# Reading a minibinder's interface with an aminopeptidase

A phenylalanine on a loop is the landmark of this site on the target, an aminopeptidase. Around it lie a second phenylalanine, several aliphatic side chains and a scattering of charged groups.

Target sequence: MRKDKKQVIGDEIGDAQIKLFLDFEPVDATSPSLHKLIKAYRGLRIDDFERFLTFFVEAGLDLDGKDEHGNDFVALIKDQRNAADYIELIEKARG

The starting design is a minibinder of 91 residues: RTKAEKRETLGWMFDTLEELLHLAAKKGMLGALFLIAKNGSEHVEEFLGEDAKDEFLRQIRSAIDTSKSTEEIARKLREIKTEFIERLEAQ

A model of the two together, with the target as the first chain:
């Protein structure tokens, strides 16, 4: 049996688990919205991140949030391996 | 990927799990911690191999199942983080 079949229930997280990432809060001056995006980027695979973005937008959160240096989400991750798909998703969500 | 980049990635994974622990415990959703750990275990497998991934998951499950408090789980997560970072450094 191949390990990559999609019917393996234990390998997929649900909407409730993804929505926990909306509750992350920064301890510094970073935009709360940017903080949530970075935590979700670090904690979620690309398919789950896409679902996270749907909930993020529904909650009215800011896709263009910046850190204290003026860097947005894209600026912070653009040099990281495998960031391209996440960047594509956020730019699509930005419209 | 350099060893420093791998260390950073594992660090992010463990820090996310510890912060998620507190959110999940507040909402009665500790099962979410293991599900997110399964996603992060792909990094452990890539950097340290399948046996290390299996051990990582067993330790996370045990921390969740055998601890009497959120603070005990958090302490165990930090111990697990130290162990796996040390394994990476020893390569």
């Amino acid at each position: 049996m191949r390990k990559d079949k999609k019917q393996v229930i234990g390998d997929e997280i649900g909407d409730a688990q993804i929505k926990l990432f909306l509750d992350f809060e920064p301890v510094d001056a970073t935009s709360p919205s940017l903080h949530k995006l970075i935590k979700a980027y670090r904690g979620l695979r690309i398919d789950d991140f896409e679902r996270f973005l749907t909930f993020f937008v529904e909650a009215g959160l800011d896709l263009d949030g910046k850190d204290e240096h003026g860097n947005d989400f894209v600026a912070l991750i653009k040099d990281q391996r495998n960031a391209a798909d996440y960047i594509e998703l956020i730019e699509k969500a930005r419209g | 990927r350099t060893k420093a980049e791998k260390r950073e990635t594992l660090g992010w994974m463990f820090d996310t799990l510890e912060e998620l622990l507190h959110l999940a415990a507040k909402k009665g959703m500790l099962g979410a911690l293991f599900l997110i750990a399964k996603n992060g275990s792909e990094h452990v497998e890539e950097f340290l191999g399948e046996d290390a991934k299996d051990e990582f998951l067993r330790q996370i499950r045990s921390a969740i199942d055998t601890s009497k408090s959120t603070e005990e789980i958090a302490r165990k997560l930090r111990e697990i983080k130290t162990e796996f970072i040390e394994r990476l450094e020893a390569q």

Every structure and outcome here is a computed prediction, and no binding has been measured. Each round ranks one mutation of the binder against the template, meaning the best design so far.

## Round 1: A24S

The binder's Ala24, in helix 1, has no assignable contacts, because the starting design cannot be placed reliably on the target. Does A24S reduce affinity?

No, predicted affinity seems steady, and the template is unchanged. The added hydroxyl leaves the binder's placement uncertain.

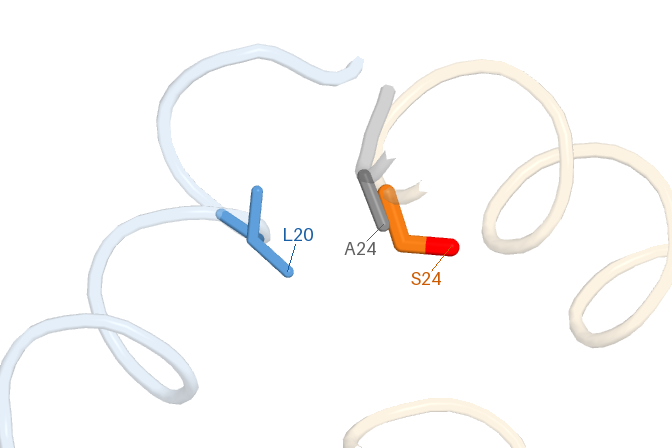
A24S near target Leu20, with the old side chain in gray, the new one in orange and the target in blue. The close-ups each come from a single predicted structure, whose polar contacts are dashed; some don't hold up in repeat predictions, and the text doesn't count them.

## Round 2: E19L

Glu19 also lies in binder helix 1, with no established partner. Judge the E19L variant: does binding drop?

Yes, predicted binding drops, so glutamate stays. The negative charge may be useful, but there is no dependable model of the complex to confirm this.

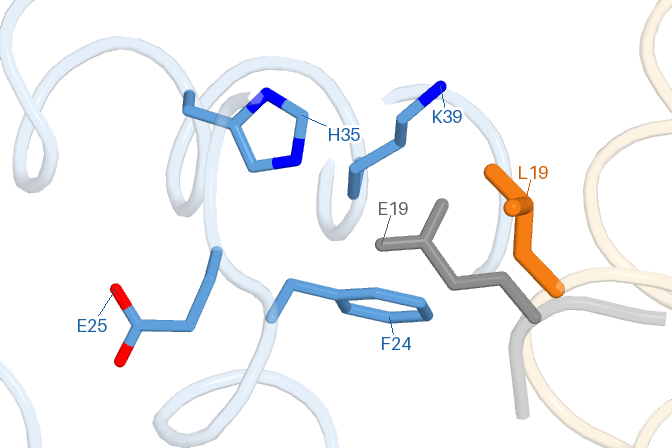
E19L with target Phe24, Glu25, His35 and Lys39.

## Round 3: M29H

Met29 sits in a binder loop, its contacts unknown. If we introduce M29H, does binding go down?

Yes, it is predicted to fall, and methionine is kept. The variant has no settled position, though a polar ring may be a poor substitute for a flexible, nonpolar chain.

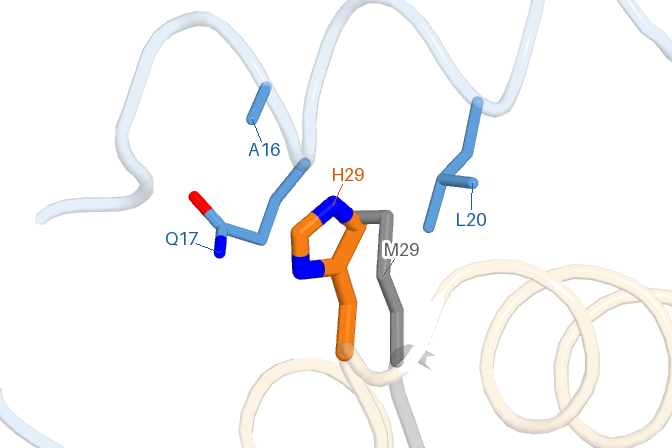
M29H with target Ala16, Gln17 and Leu20.

## Round 4: E19W

E19W puts a large aromatic ring in place of the binder's Glu19, whose partners are undefined. Is this an improvement?

No, it is a predicted regression and is set aside. The complex remains uncertain. Leucine and tryptophan differ greatly in shape, so their shared loss of charge is a plausible cause.

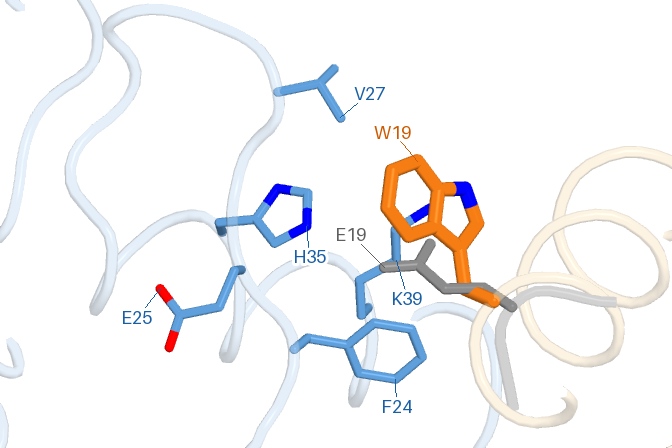
E19W with target Phe24, Glu25, Val27, His35 and Lys39.

## Round 5: A24L

A24L enlarges the binder's Ala24, which has no known target contact. If only gains in binding count, does it qualify?

It does not: computed binding goes down, and alanine stays. No reliable contacts emerge, but the tolerance of serine and not leucine suggests limited room.

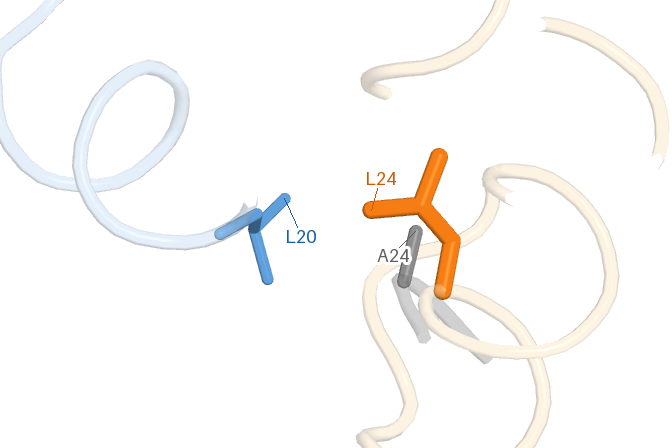
A24L beside target Leu20.

## Round 6: M29I

M29I puts a branched side chain in place of the binder's loop residue Met29, still without defined partners. What is the verdict?

It is detrimental in the prediction, so the template stands. Placement remains unresolved. Since isoleucine is nonpolar too, methionine's reach or flexibility may matter.

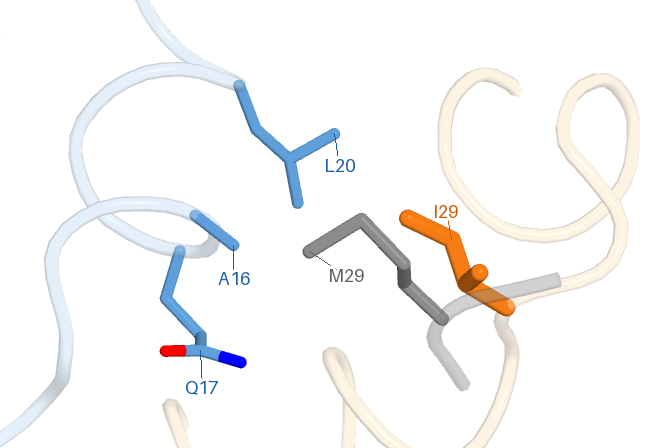
M29I with target Ala16, Gln17 and Leu20.

## Round 7: N39R

Asn39, in binder helix 2, has no contacts that can be trusted. Does N39R reduce affinity?

No, modelled affinity stays about level, and asparagine remains. The longer, positively charged side chain does not settle the binder onto the target.

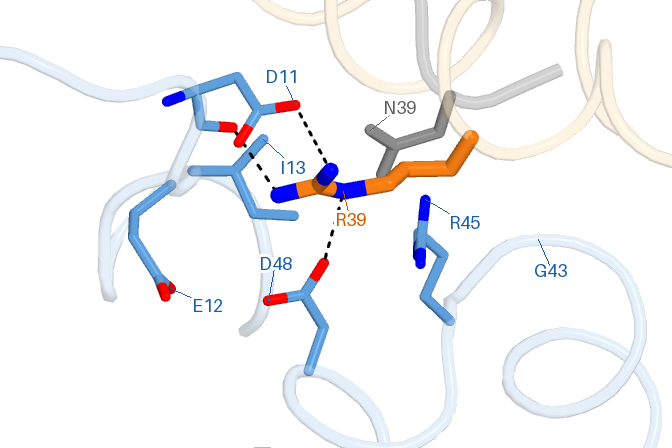
N39R with target Asp11, Glu12, Arg45 and Asp48.

## Round 8: L20I

The binder's Leu20 lies in helix 1, its partners undetermined. Judge L20I: does binding drop?

No, predicted binding holds steady, so leucine is retained. This variant does take up a defined position, with Ile20 against target Leu20, Phe21 and Phe24. Those nonpolar contacts suit isoleucine, yet bring no clear gain in rank.

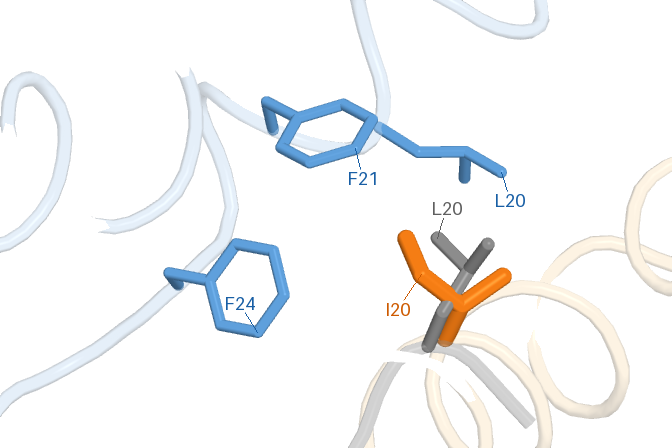
L20I with target Leu20, Phe21 and Phe24.

## Round 9: L23F

Leu23, a turn further along binder helix 1, has no assigned contacts in the template. If we introduce L23F, does binding go down?

No, it is expected to stay much the same, and the mutation is not kept. The ring seems tolerated, though the binder's position is unclear.

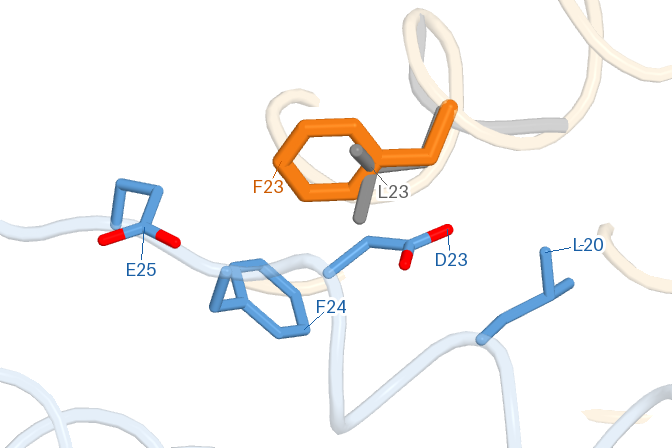
L23F with target Leu20, Asp23, Phe24 and Glu25.

## Round 10: M29R

M29R brings a positive charge to the binder loop, where Met29's contacts remain unknown. Does it represent an improvement?

No, the prediction is a regression, again without a trustworthy complex, and methionine stays. Histidine, isoleucine and arginine all rank lower, suggesting a preference for a chain that is both unbranched and nonpolar.

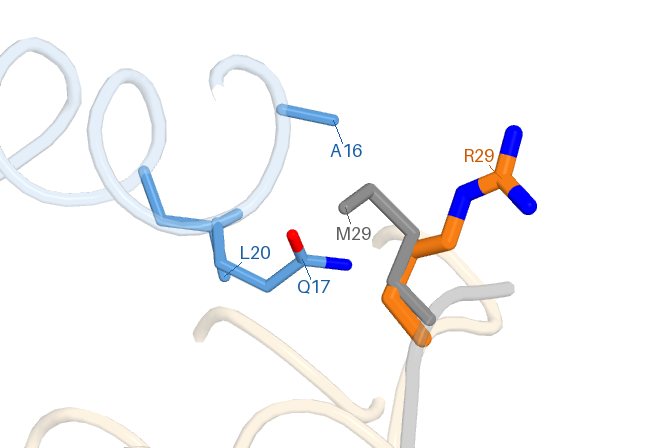
M29R with target Ala16, Gln17 and Leu20.

## Round 11: I36F

Ile36 sits in binder helix 2, with no established contacts. Does I36F qualify as a gain?

It qualifies: predicted binding goes up, and this variant becomes the template. The binder now has a well-defined position, with Phe36 resting on target Ile13, Gln17, Leu20 and Phe21. A broad ring probably covers this largely nonpolar patch better than the shorter isoleucine.

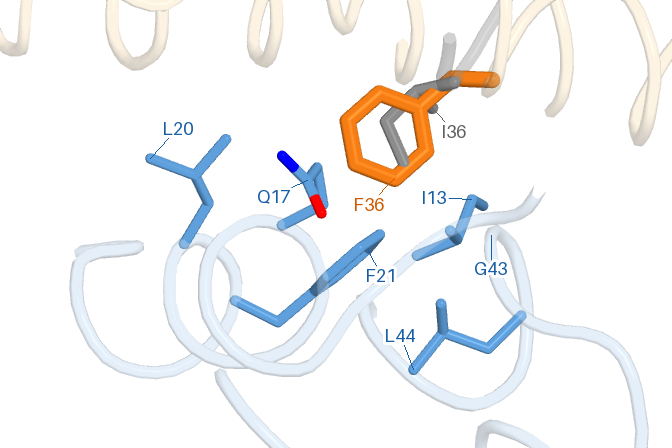
I36F with target Ile13, Gln17, Leu20 and Phe21.

## Round 12: W12Q

In the new template, Trp12 of binder helix 1 lies against target Arg42 and Gln80. What is the verdict on W12Q?

It is detrimental to predicted binding, so tryptophan stays. Glutamine finds no lasting contact with the target. The flat indole likely gives arginine a surface to lie on, perhaps with a cation–π attraction, which a small amide cannot replace.

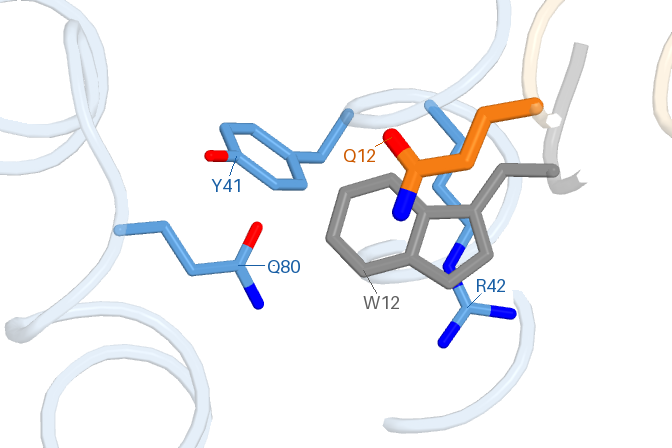
W12Q with target Tyr41, Arg42 and Gln80.

## Round 13: E46R

Glu46, in binder helix 2, forms a salt bridge with target Arg81. Does reversing the charge with E46R reduce affinity?

No, computed affinity seems steady, and the template is unchanged. Arg46 has no stable target partner, while binder Arg1 comes to rest against target Arg81. The bridge may contribute little, as is common for ion pairs exposed to water, or the new contact may offset its loss.

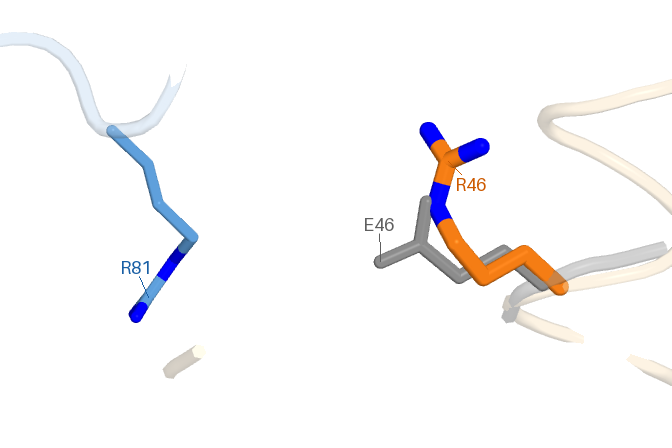
E46R with target Arg81.

## Round 14: L20W

The binder's Leu20 now nestles against target Phe21 and Phe24. Judge the L20W variant: does binding drop?

Yes, predicted binding drops sharply, and leucine is kept. The binder can no longer be placed with confidence. Tryptophan is probably too bulky for a space that accepts leucine or isoleucine.

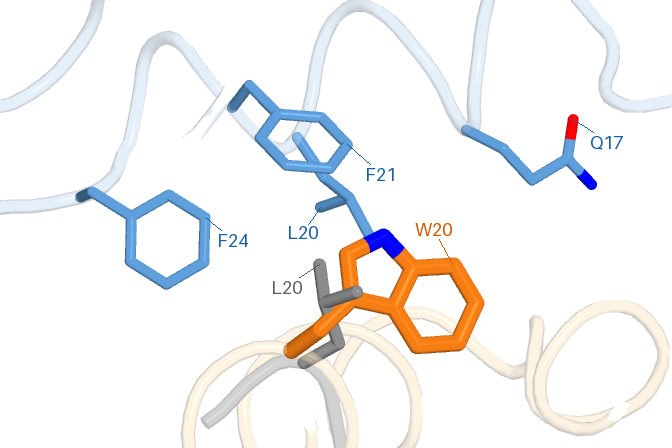
L20W with target Gln17, Leu20, Phe21 and Phe24.

## Round 15: G40L

Gly40, in binder helix 2, makes no consistent contact with the target. If we introduce G40L, does binding go down?

No, it is predicted to rise, and G40L joins I36F in the template. Leu40 reaches target Gly43; elsewhere, binder Leu35 meets target Ile13 and binder Arg1 meets target Arg81. Glycine leaves the target's backbone accessible, and leucine plausibly fills the space above it. Replacing the binder's own glycine may also steady the helix.

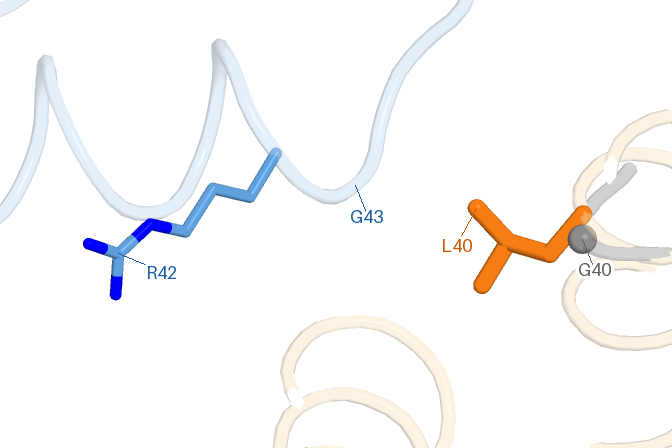
G40L with target Arg42 and Gly43.

## Round 16: T16L

Thr16, in binder helix 1, only grazes target Arg42 and Gly43. Is T16L an improvement?

Yes, it is a large predicted improvement, and it enters the template. Leu16 presses against target Phe24 and Arg42. Its longer, nonpolar side chain probably spans a gap between the ring and the arginine's hydrocarbon stem that threonine cannot fill. The gain comes even though binder Arg1 loses its packing with target Arg81, and binder Met29 with target Gln17.

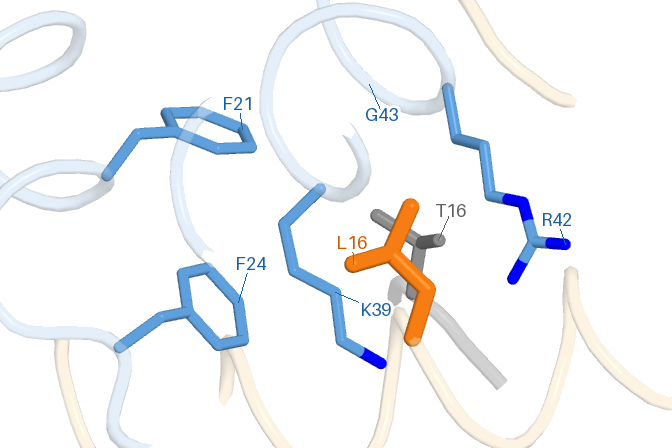
T16L with target Phe21, Phe24, Lys39, Arg42 and Gly43.

## Round 17: E46D

The binder's Glu46 still pairs with target Arg81, and E46D keeps its charge on a shorter chain. Does it qualify as a gain?

It does not: modelled binding is flat, so glutamate remains. Aspartate holds no steady target contact, presumably for lack of reach. Together with E46R, this suggests that the salt bridge is dispensable.

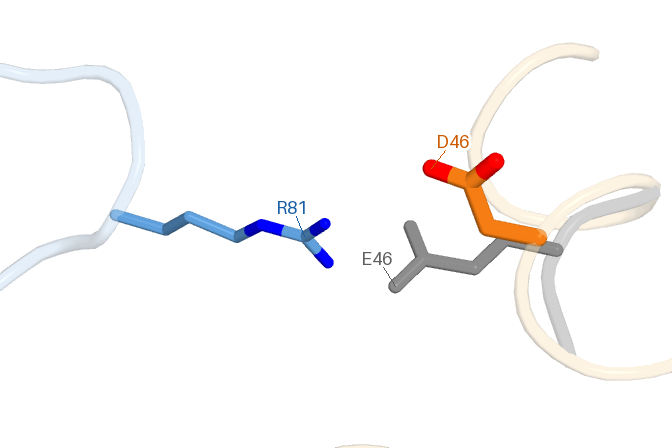
E46D with target Arg81.

## Round 18: F36Y

The binder's Phe36 covers target Ile13, Gln17, Leu20 and Phe21. What is the verdict on adding a hydroxyl with F36Y?

It is neutral in the prediction, and phenylalanine stays. Tyr36 keeps those partners and adds a hydrogen bond to the backbone of target Gln17. Binder Met29 and Ala32 also gain contact with that glutamine, and binder Leu23 with target Leu20, but binder Asn39 loses its hydrogen bond to target Arg45. These changes may cancel, leaving the ring as the feature that matters.

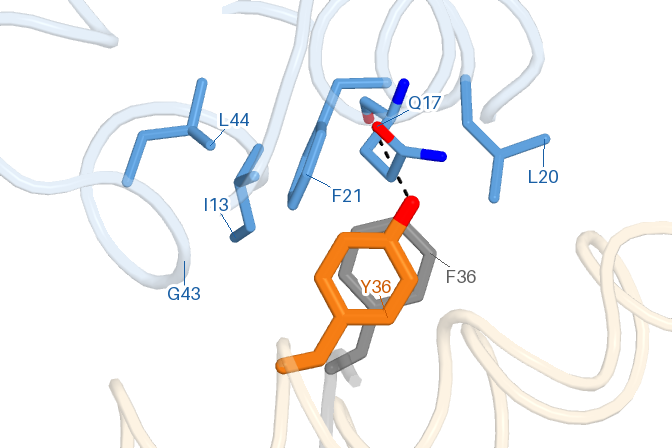
F36Y with target Ile13, Gln17, Leu20 and Phe21.

## Round 19: L20F

The binder's Leu20 sits against the rings of target Phe21 and Phe24. Does L20F reduce affinity?

Yes, predicted affinity falls steeply, and leucine is retained. Phe20 touches both rings plus target Leu20, which binder Leu23 now also reaches. Binder Phe36 gains target Gly43, but it and binder Leu35 lose target Ile13, and binder Glu19 slips off target Phe24. As with tryptophan, excess bulk is the likely cause, here apparently shifting the neighbouring side chains' fit.

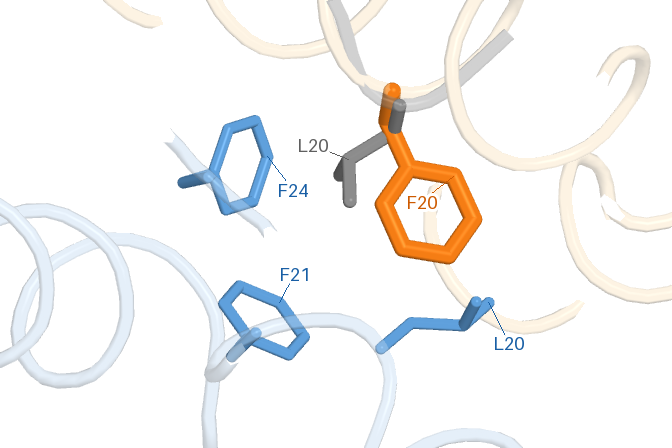
L20F with target Leu20, Phe21 and Phe24.

## The resulting design: T16L, I36F and G40L

The best design of the series carries these three mutations. It ranks far above the start, and its interface is predicted with confidence.

Final sequence: RTKAEKRETLGWMFDLLEELLHLAAKKGMLGALFLFAKNLSEHVEEFLGEDAKDEFLRQIRSAIDTSKSTEEIARKLREIKTEFIERLEAQ

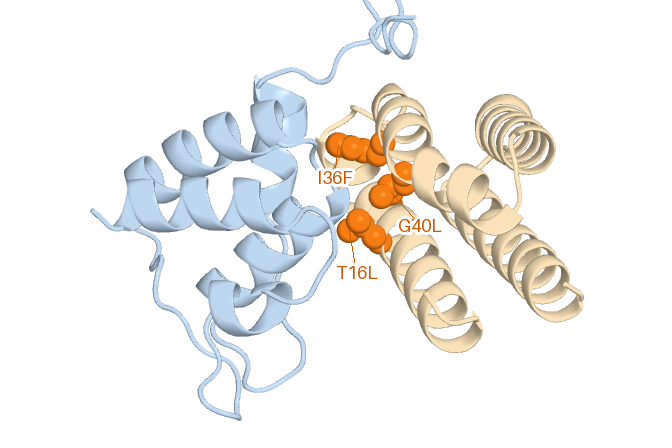
The whole final complex, with the target in pale blue, the binder in pale orange and the side chains changed by T16L, I36F and G40L as orange spheres.

## What this target wants from a binder

The predictions favor nonpolar side chains of well-matched size on two binder helices. Helix 1 does best with leucine at 16, against target Phe24 and Arg42, and a leucine-sized chain at 20, against target Phe21 and Phe24. Its Trp12, also on target Arg42, is worth keeping. Helix 2 benefits from phenylalanine or tyrosine at 36, over target Ile13, Gln17, Leu20 and Phe21. Leucine is favored over glycine at 40, although its contact with target Gly43 is not evident in the final model.

Around this core, the predictions favor keeping binder Glu19, which ends up in a salt bridge with target Lys39, and binder Met29, which lies on target Ala16 and Leu20. Both were varied only while the binder's placement was uncertain, so these explanations are tentative. Binder Lys27 pairs with target Asp23 but is untested, and the bridge from binder Glu46 to target Arg81 appears optional.

The changes to avoid in the binder, as modelled, are aromatic rings at 20 above all, then glutamine at 12, hydrophobic replacements at 19, leucine's bulk at 24, and polar or branched substitutes at 29.